Reshaping a nanobody against an IS200-like transposase domain

Our target is a transposase IS200-like domain-containing protein, and the sequence here may be just one domain of it. The site is a mostly helical surface with adjoining loops, where hydrophobic side chains lie among several lysines.

The target sequence is: MNSQTSKVYLFIHVITCVKNKEPLLTKPVRTVLFAHIKKHATENGINVLSVNGTDDHMHIVVQMMPTQNLAQIMKSIRTDSSAWINDGNFIKSHFEWEEGFAALSVSPSGIKQVLDYLEKQEEHHKTKTLESELEVFQKIQI

The starting nanobody, 113 residues long, is: QVQLVESGGGLVQPGRSLRLSCAASGYTFSDDFLAWYRQAPGKQRELVASILDDGRTGYADSVKGRFTISRDNGKNTVYLQMNSLKPEDTAVYYCNVMPRNYWGQGTQVTVSS

Numbering runs sequentially along each chain and follows no antibody scheme. Every structure and every verdict on binding is a prediction from a modelled, scored interface, with nothing measured.

At the start, the binder's Phe33 in CDR1 and Leu52 in CDR2 rest on the target helix carrying Val32 and Ala35. Binder Leu47 and Ser50 meet target Pro28, while CDR3 reaches target Trp84 and Phe90. Each variant is built on the running best and compared with it.

We begin with L52Y+M98F. Binder Leu52 lies against target Thr31, Val32 and Ala35, and Met98, in CDR3, touches target Val32 and Phe90. The pair is predicted to be severely damaging, so we keep the starting design. No reliable bound arrangement emerges. Two added rings may crowd the helix, though we cannot separate their effects.

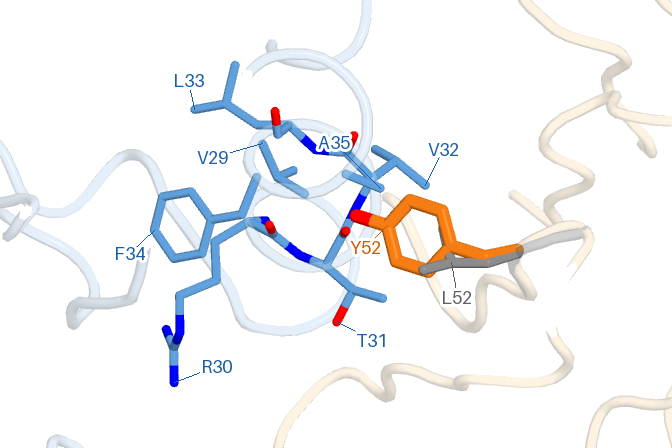
Binder L52Y is overlaid on the earlier pose near target Thr31, Val32 and Ala35, with the old side chain gray, the new one orange and target residues blue. Each close-up shows one of several predicted models, with close polar atoms joined by dashes; the description keeps to bonds found in a majority of the models.

Next comes F33V+Y59D. Binder Phe33 spans target Val32, Ala35, His36 and Trp84, whereas Tyr59, in CDR2, only grazes target Lys27 and Pro28. This variant is far inferior by the score, and its placement is uncertain. Losing the broad ring at 33 is a plausible cause, but the new charge at 59 could also matter.

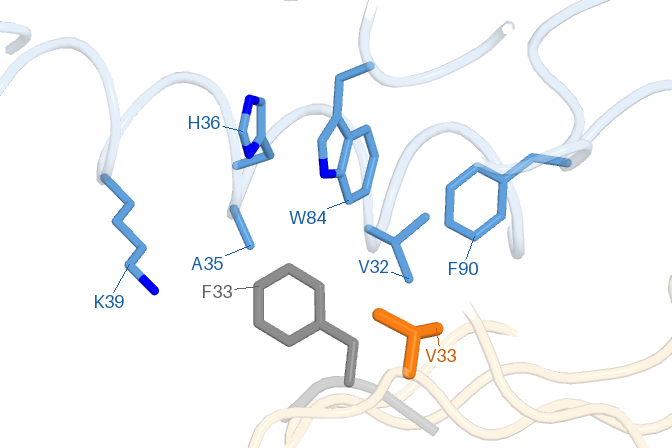
Binder F33V is shown among target Val32, Ala35, His36 and Trp84.

In CDR3, M98I+P99D replaces the methionine touching target Val32 and Phe90 and the proline resting on target Trp84. The modelled interface improves, and this becomes the running best. Ile98 keeps both of methionine's partners and adds Trp84, while Asp99 lies against Trp84 and hydrogen-bonds to it. Binder Phe33 gives up its own contact with that tryptophan. A compact hydrophobe beside an acceptor for the indole NH seems to suit this aromatic patch, although neither replacement can take the credit alone.

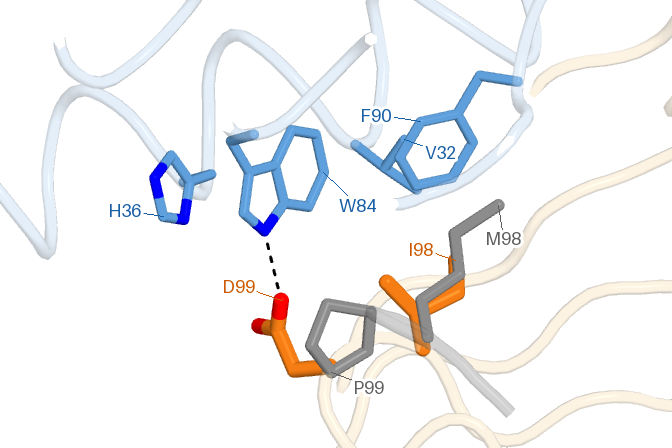
Binder M98I+P99D appears with target Val32, His36, Trp84 and Phe90.

On that background we try F33G+T57N. Phe33 now covers target Val32, Ala35 and His36, and Thr57, in CDR2, brushes target Lys27 and Thr31. The change is predicted to impair binding greatly, leaving no dependable model of the complex. Glycine removes the side chain and loosens the backbone, which probably matters more than the peripheral change at 57.

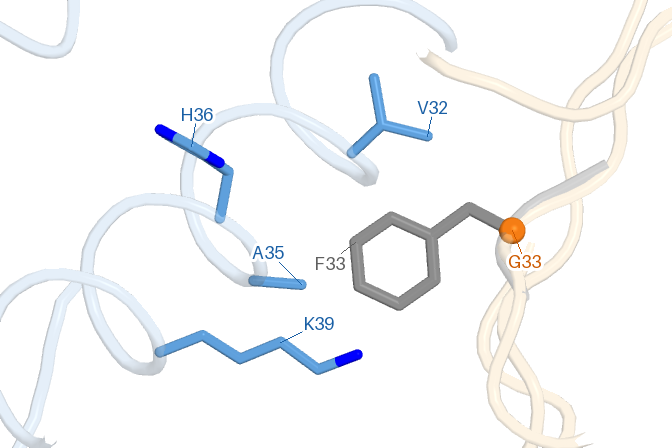
Binder F33G is placed on the earlier pose beside target Val32, Ala35, His36 and Lys39.

Now consider I98W alone, replacing the isoleucine that sits among target Val32, Trp84 and Phe90. It is predicted to be very harmful. The nanobody no longer settles convincingly on the target, suggesting that an indole is too bulky for a space already bordered by two target rings.

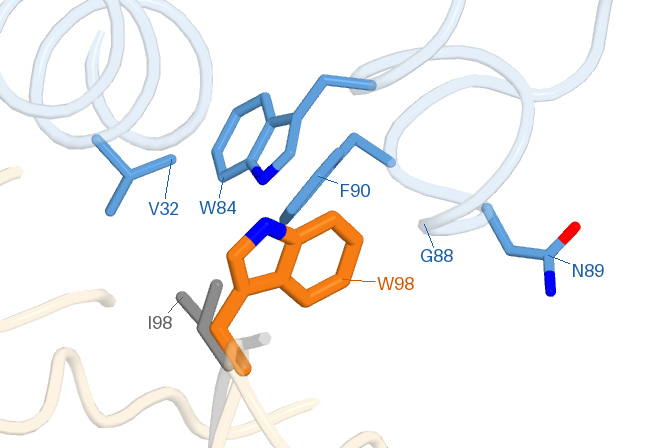
Binder I98W is overlaid on the earlier pose near target Val32, Trp84 and Phe90.

D31N neutralizes a CDR1 aspartate that, in the running best, only just reaches target Lys39. The replacement is predicted to be tolerated, with essentially no change, and we retain Asp31. Asn31 makes no persistent contact, so the negative charge here appears to contribute little.

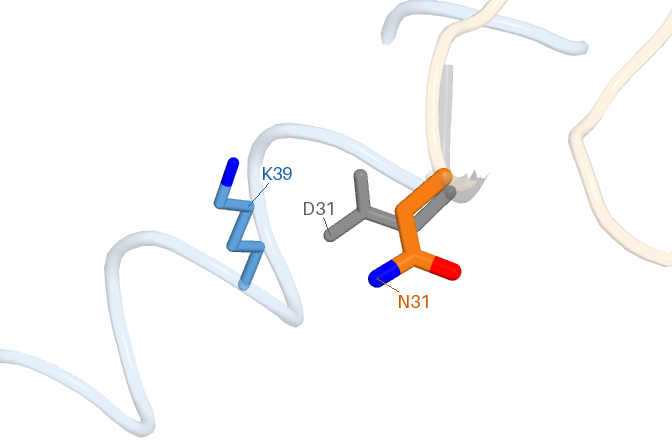
Binder D31N is shown with target Lys39.

L52W+D99Y alters both the leucine on target Thr31, Val32 and Ala35 and the aspartate bonded to target Trp84. By the score, the result is greatly inferior, and its contacts cannot be read with confidence. Crowding at the helix, loss of the aspartate's hydrogen bond, or both could be responsible.

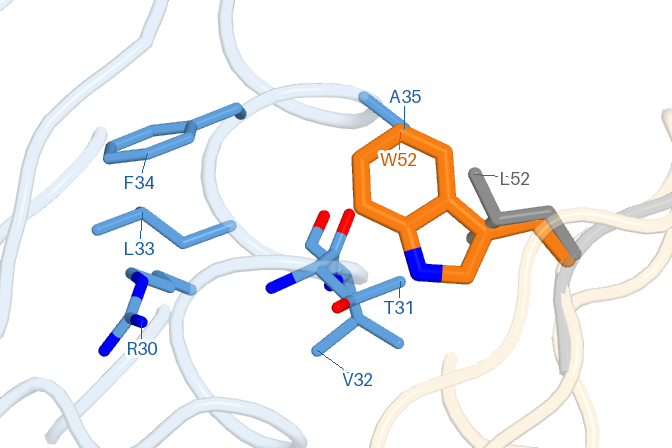
Binder L52W is set on the earlier pose along target Arg30 through Ala35.

With I98F, a phenyl ring replaces the branched side chain contacting target Val32, Trp84 and Phe90. This is predicted to impair binding severely, and no clear docking position remains. Phenylalanine is hydrophobic too, so, taken with the tryptophan result, the likely problem is size and shape.

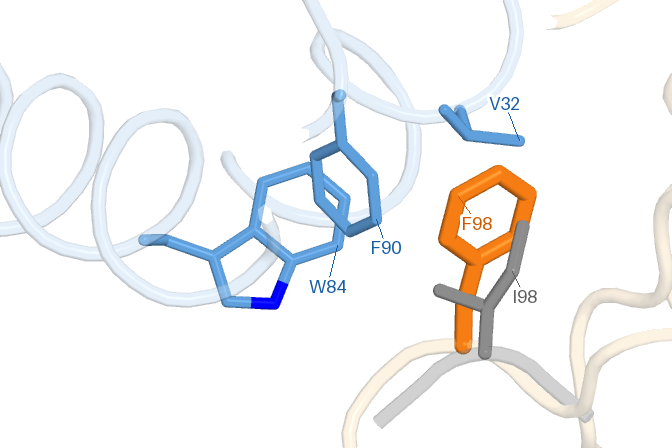
Binder I98F appears among target Val32, Trp84 and Phe90.

L52V+I98L shortens the side chain on target Thr31, Val32 and Ala35 and moves the branch point of the one facing target Val32, Trp84 and Phe90. Together they are predicted to be harmless but bring no gain, so the running best stands. Val52 keeps the same partners. Leu98 holds Val32 and Phe90 but loses Trp84, which binder Phe33 touches again. Compact aliphatic residues seem able to stand in for one another here, at least in this combination.

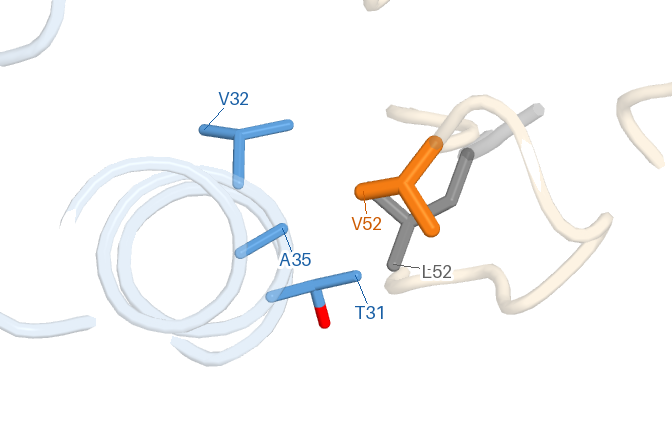
Binder L52V is shown against target Thr31, Val32 and Ala35.

F33I puts an aliphatic side chain in place of the ring lying across target Val32, Ala35 and His36. The modelled interface deteriorates sharply. Ile33 reaches only Val32, and binder Ser50 loses its packing against target Pro28. Hydrophobicity alone is apparently insufficient: the ring's breadth probably lets it bridge neighbouring turns of the helix.

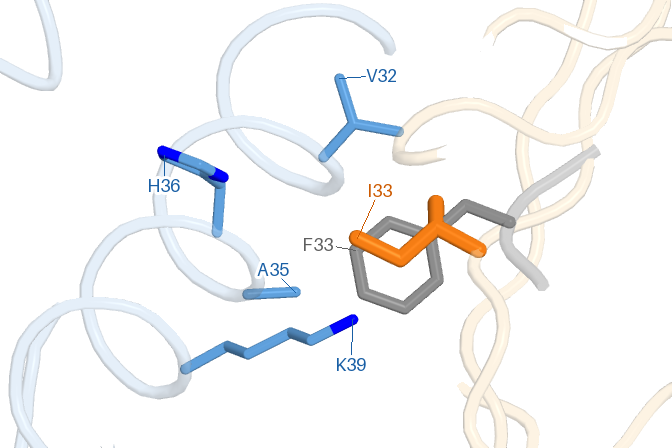
Binder F33I appears with target Val32, Ala35, His36 and Lys39.

Within CDR2, L52F+Y59F changes the leucine on target Thr31, Val32 and Ala35 and removes the hydroxyl from the tyrosine skimming target Lys27 and Pro28. The combination is predicted to be highly damaging and yields no trustworthy complex. A ring at 52 is again a suspect, although it again arrives with a second replacement.

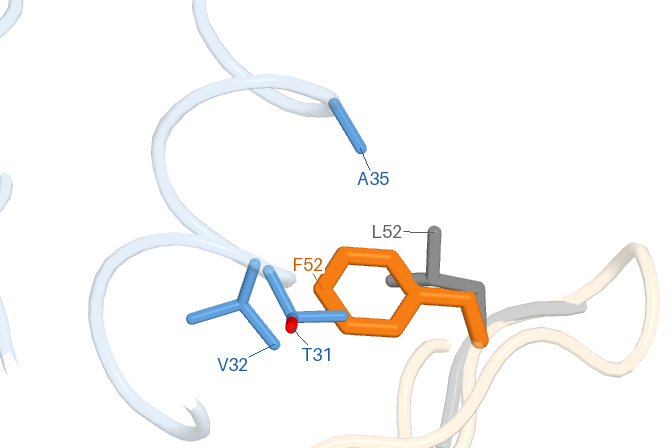
Binder L52F is superposed on the earlier pose beside target Thr31, Val32 and Ala35.

Also in CDR2 is S50N+G58R. Ser50 nestles against target Pro28 and hydrogen-bonds to its backbone, while Gly58 lightly touches target Lys27, Pro28 and Thr31. This variant is much inferior by the score, with no well-defined binding geometry. Both side chains grow where space may be limited, and arginine could also be repelled by Lys27.

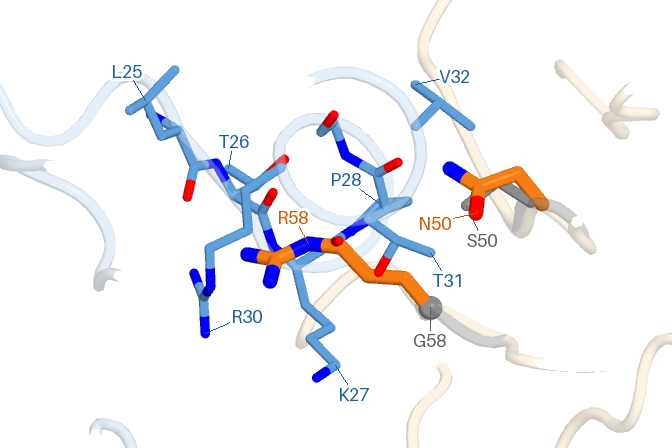
Binder S50N+G58R is overlaid on the earlier pose near target Lys27, Pro28 and Thr31.

D99G removes the CDR3 side chain that both rests on target Trp84 and hydrogen-bonds to it. It is predicted to be harmful, though less so than the preceding losses. Gly99 scarcely reaches Trp84, and a new contact between binder Tyr37 and target Phe90 does not compensate. This supports a contribution from Asp99 itself, although added loop flexibility could be part of the cost.

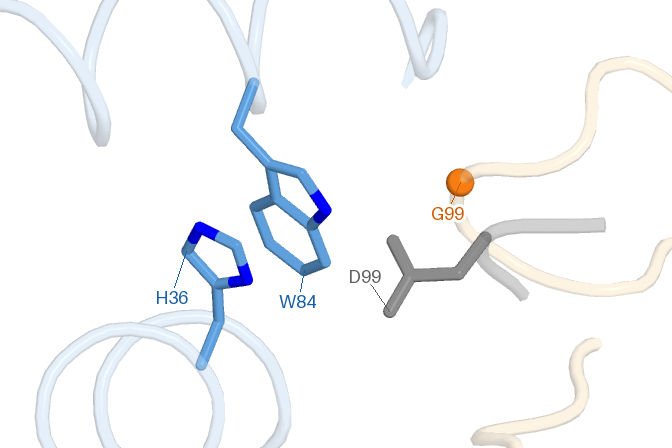
Binder D99G is shown with target His36 and Trp84.

Now take L52M, which exchanges the leucine on target Thr31, Val32 and Ala35 for an unbranched residue of similar volume. It is predicted to impair binding greatly. The nanobody cannot be placed reliably, so contacts offer no explanation. Perhaps this surface prefers the compact, branched shape of leucine or valine to a longer, more flexible chain.

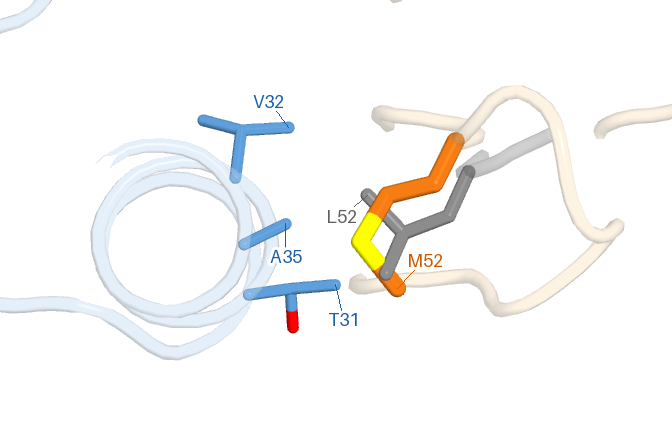
Binder L52M appears beside target Thr31, Val32 and Ala35.

D31S returns to the CDR1 aspartate at the fringe of target Lys39. The modelled interface is about as good as before, and the replacement is not carried forward. Like asparagine, serine finds no lasting partner, reinforcing the impression that this position is peripheral.

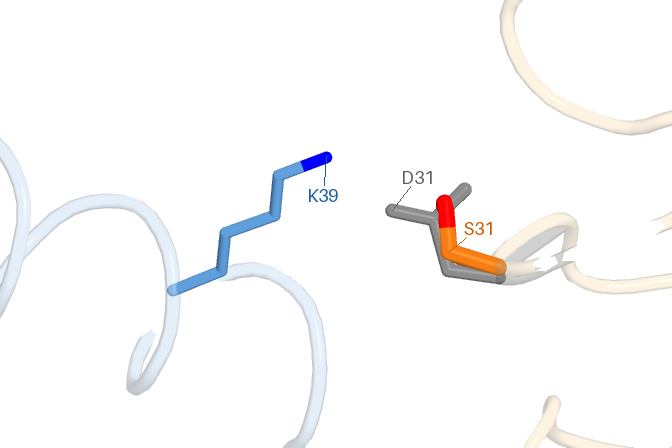
Binder D31S is drawn with target Lys39.

G58N adds a polar side chain where CDR2 passes close to target Lys27, Pro28 and Thr31. On its own, it is predicted to be strongly damaging, and the bound orientation becomes uncertain. There may be too little room, or the backbone may need a conformation that favors glycine.

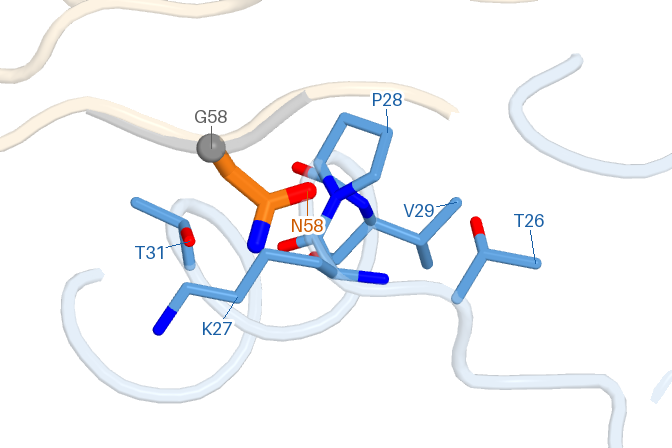
Binder G58N is placed on the earlier pose near target Lys27, Pro28 and Thr31.

G58A gives that same glycine, beside target Lys27, Pro28 and Thr31, a methyl group. The modelled interface deteriorates greatly. Ala58 does press against those residues, but binder Phe33 loses target Val32, binder Ser50 loses its packing on Pro28, and binder Lys64 approaches the similarly charged target Lys27. The methyl may act as a wedge, gaining local contact while shifting the rest of the interface.

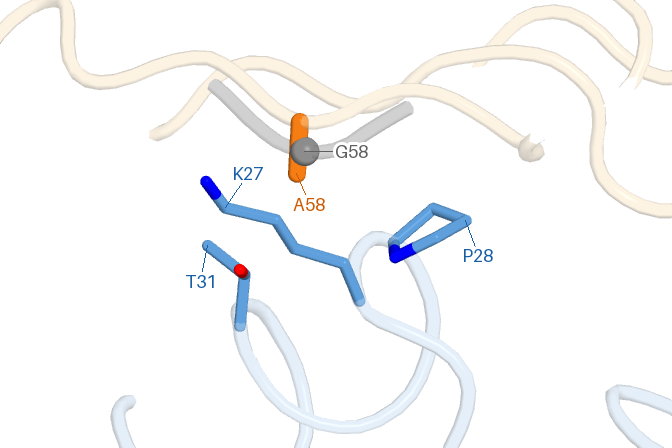
Binder G58A appears with target Lys27, Pro28 and Thr31.

Y59L replaces the neighbouring tyrosine, which has only glancing contact with target Lys27 and Pro28. It is predicted to be advantageous and joins the running best. Leu59 itself still only grazes those residues, but binder Ala60, in the framework, now rests on Pro28. The benefit may be indirect, with the smaller side chain letting this stretch settle closer.

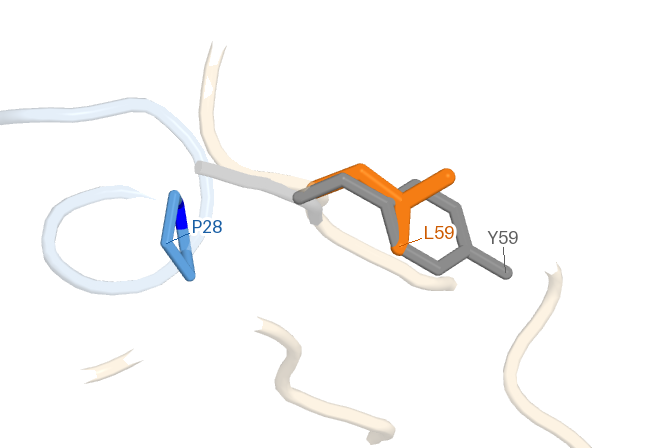
Binder Y59L is shown near target Pro28.

The overall best design therefore carries Y59L+M98I+P99D. It is far superior to the start by the score, and its interface is predicted with confidence.

Its sequence is: QVQLVESGGGLVQPGRSLRLSCAASGYTFSDDFLAWYRQAPGKQRELVASILDDGRTGLADSVKGRFTISRDNGKNTVYLQMNSLKPEDTAVYYCNVIDRNYWGQGTQVTVSS

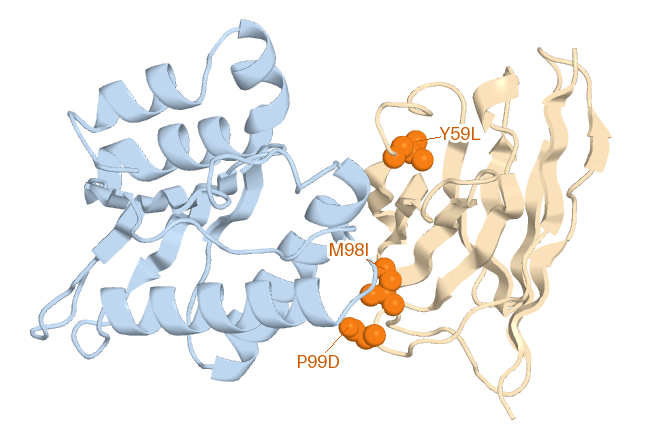
The whole final complex shows the target in pale blue and the binder in pale orange, with the side chains of Y59L+M98I+P99D as orange spheres.

So what does this target want? The predictions favor a closely fitted hydrophobic surface around target Val32. At binder position 33 they favor phenylalanine, which in the final model covers target Val32, Ala35 and Lys39. At 52 and 98 they favor branched aliphatic residues, leucine and isoleucine respectively, with valine and leucine tolerated as a pair. Hydrogen bonds flank this core, from binder Asp99 to target Trp84 and from binder Ser50 to the backbone of target Pro28.

Near that proline, the predictions favor glycine at binder position 58 and leucine over tyrosine at 59. The framework adds Leu47 on target Pro28 and Val29, Ala60 on Pro28, and Gln44 on target Lys92, while binder Asp61 lies near target Asp55, a possible repulsion. None of those framework positions is varied here. Binder position 31 accepts either small polar alternative tried. The changes to avoid, by these predictions, are shrinking Phe33, putting aromatic rings at 98, using methionine and probably aromatics at 52, stripping the side chain from 99, and adding even a methyl group at 58.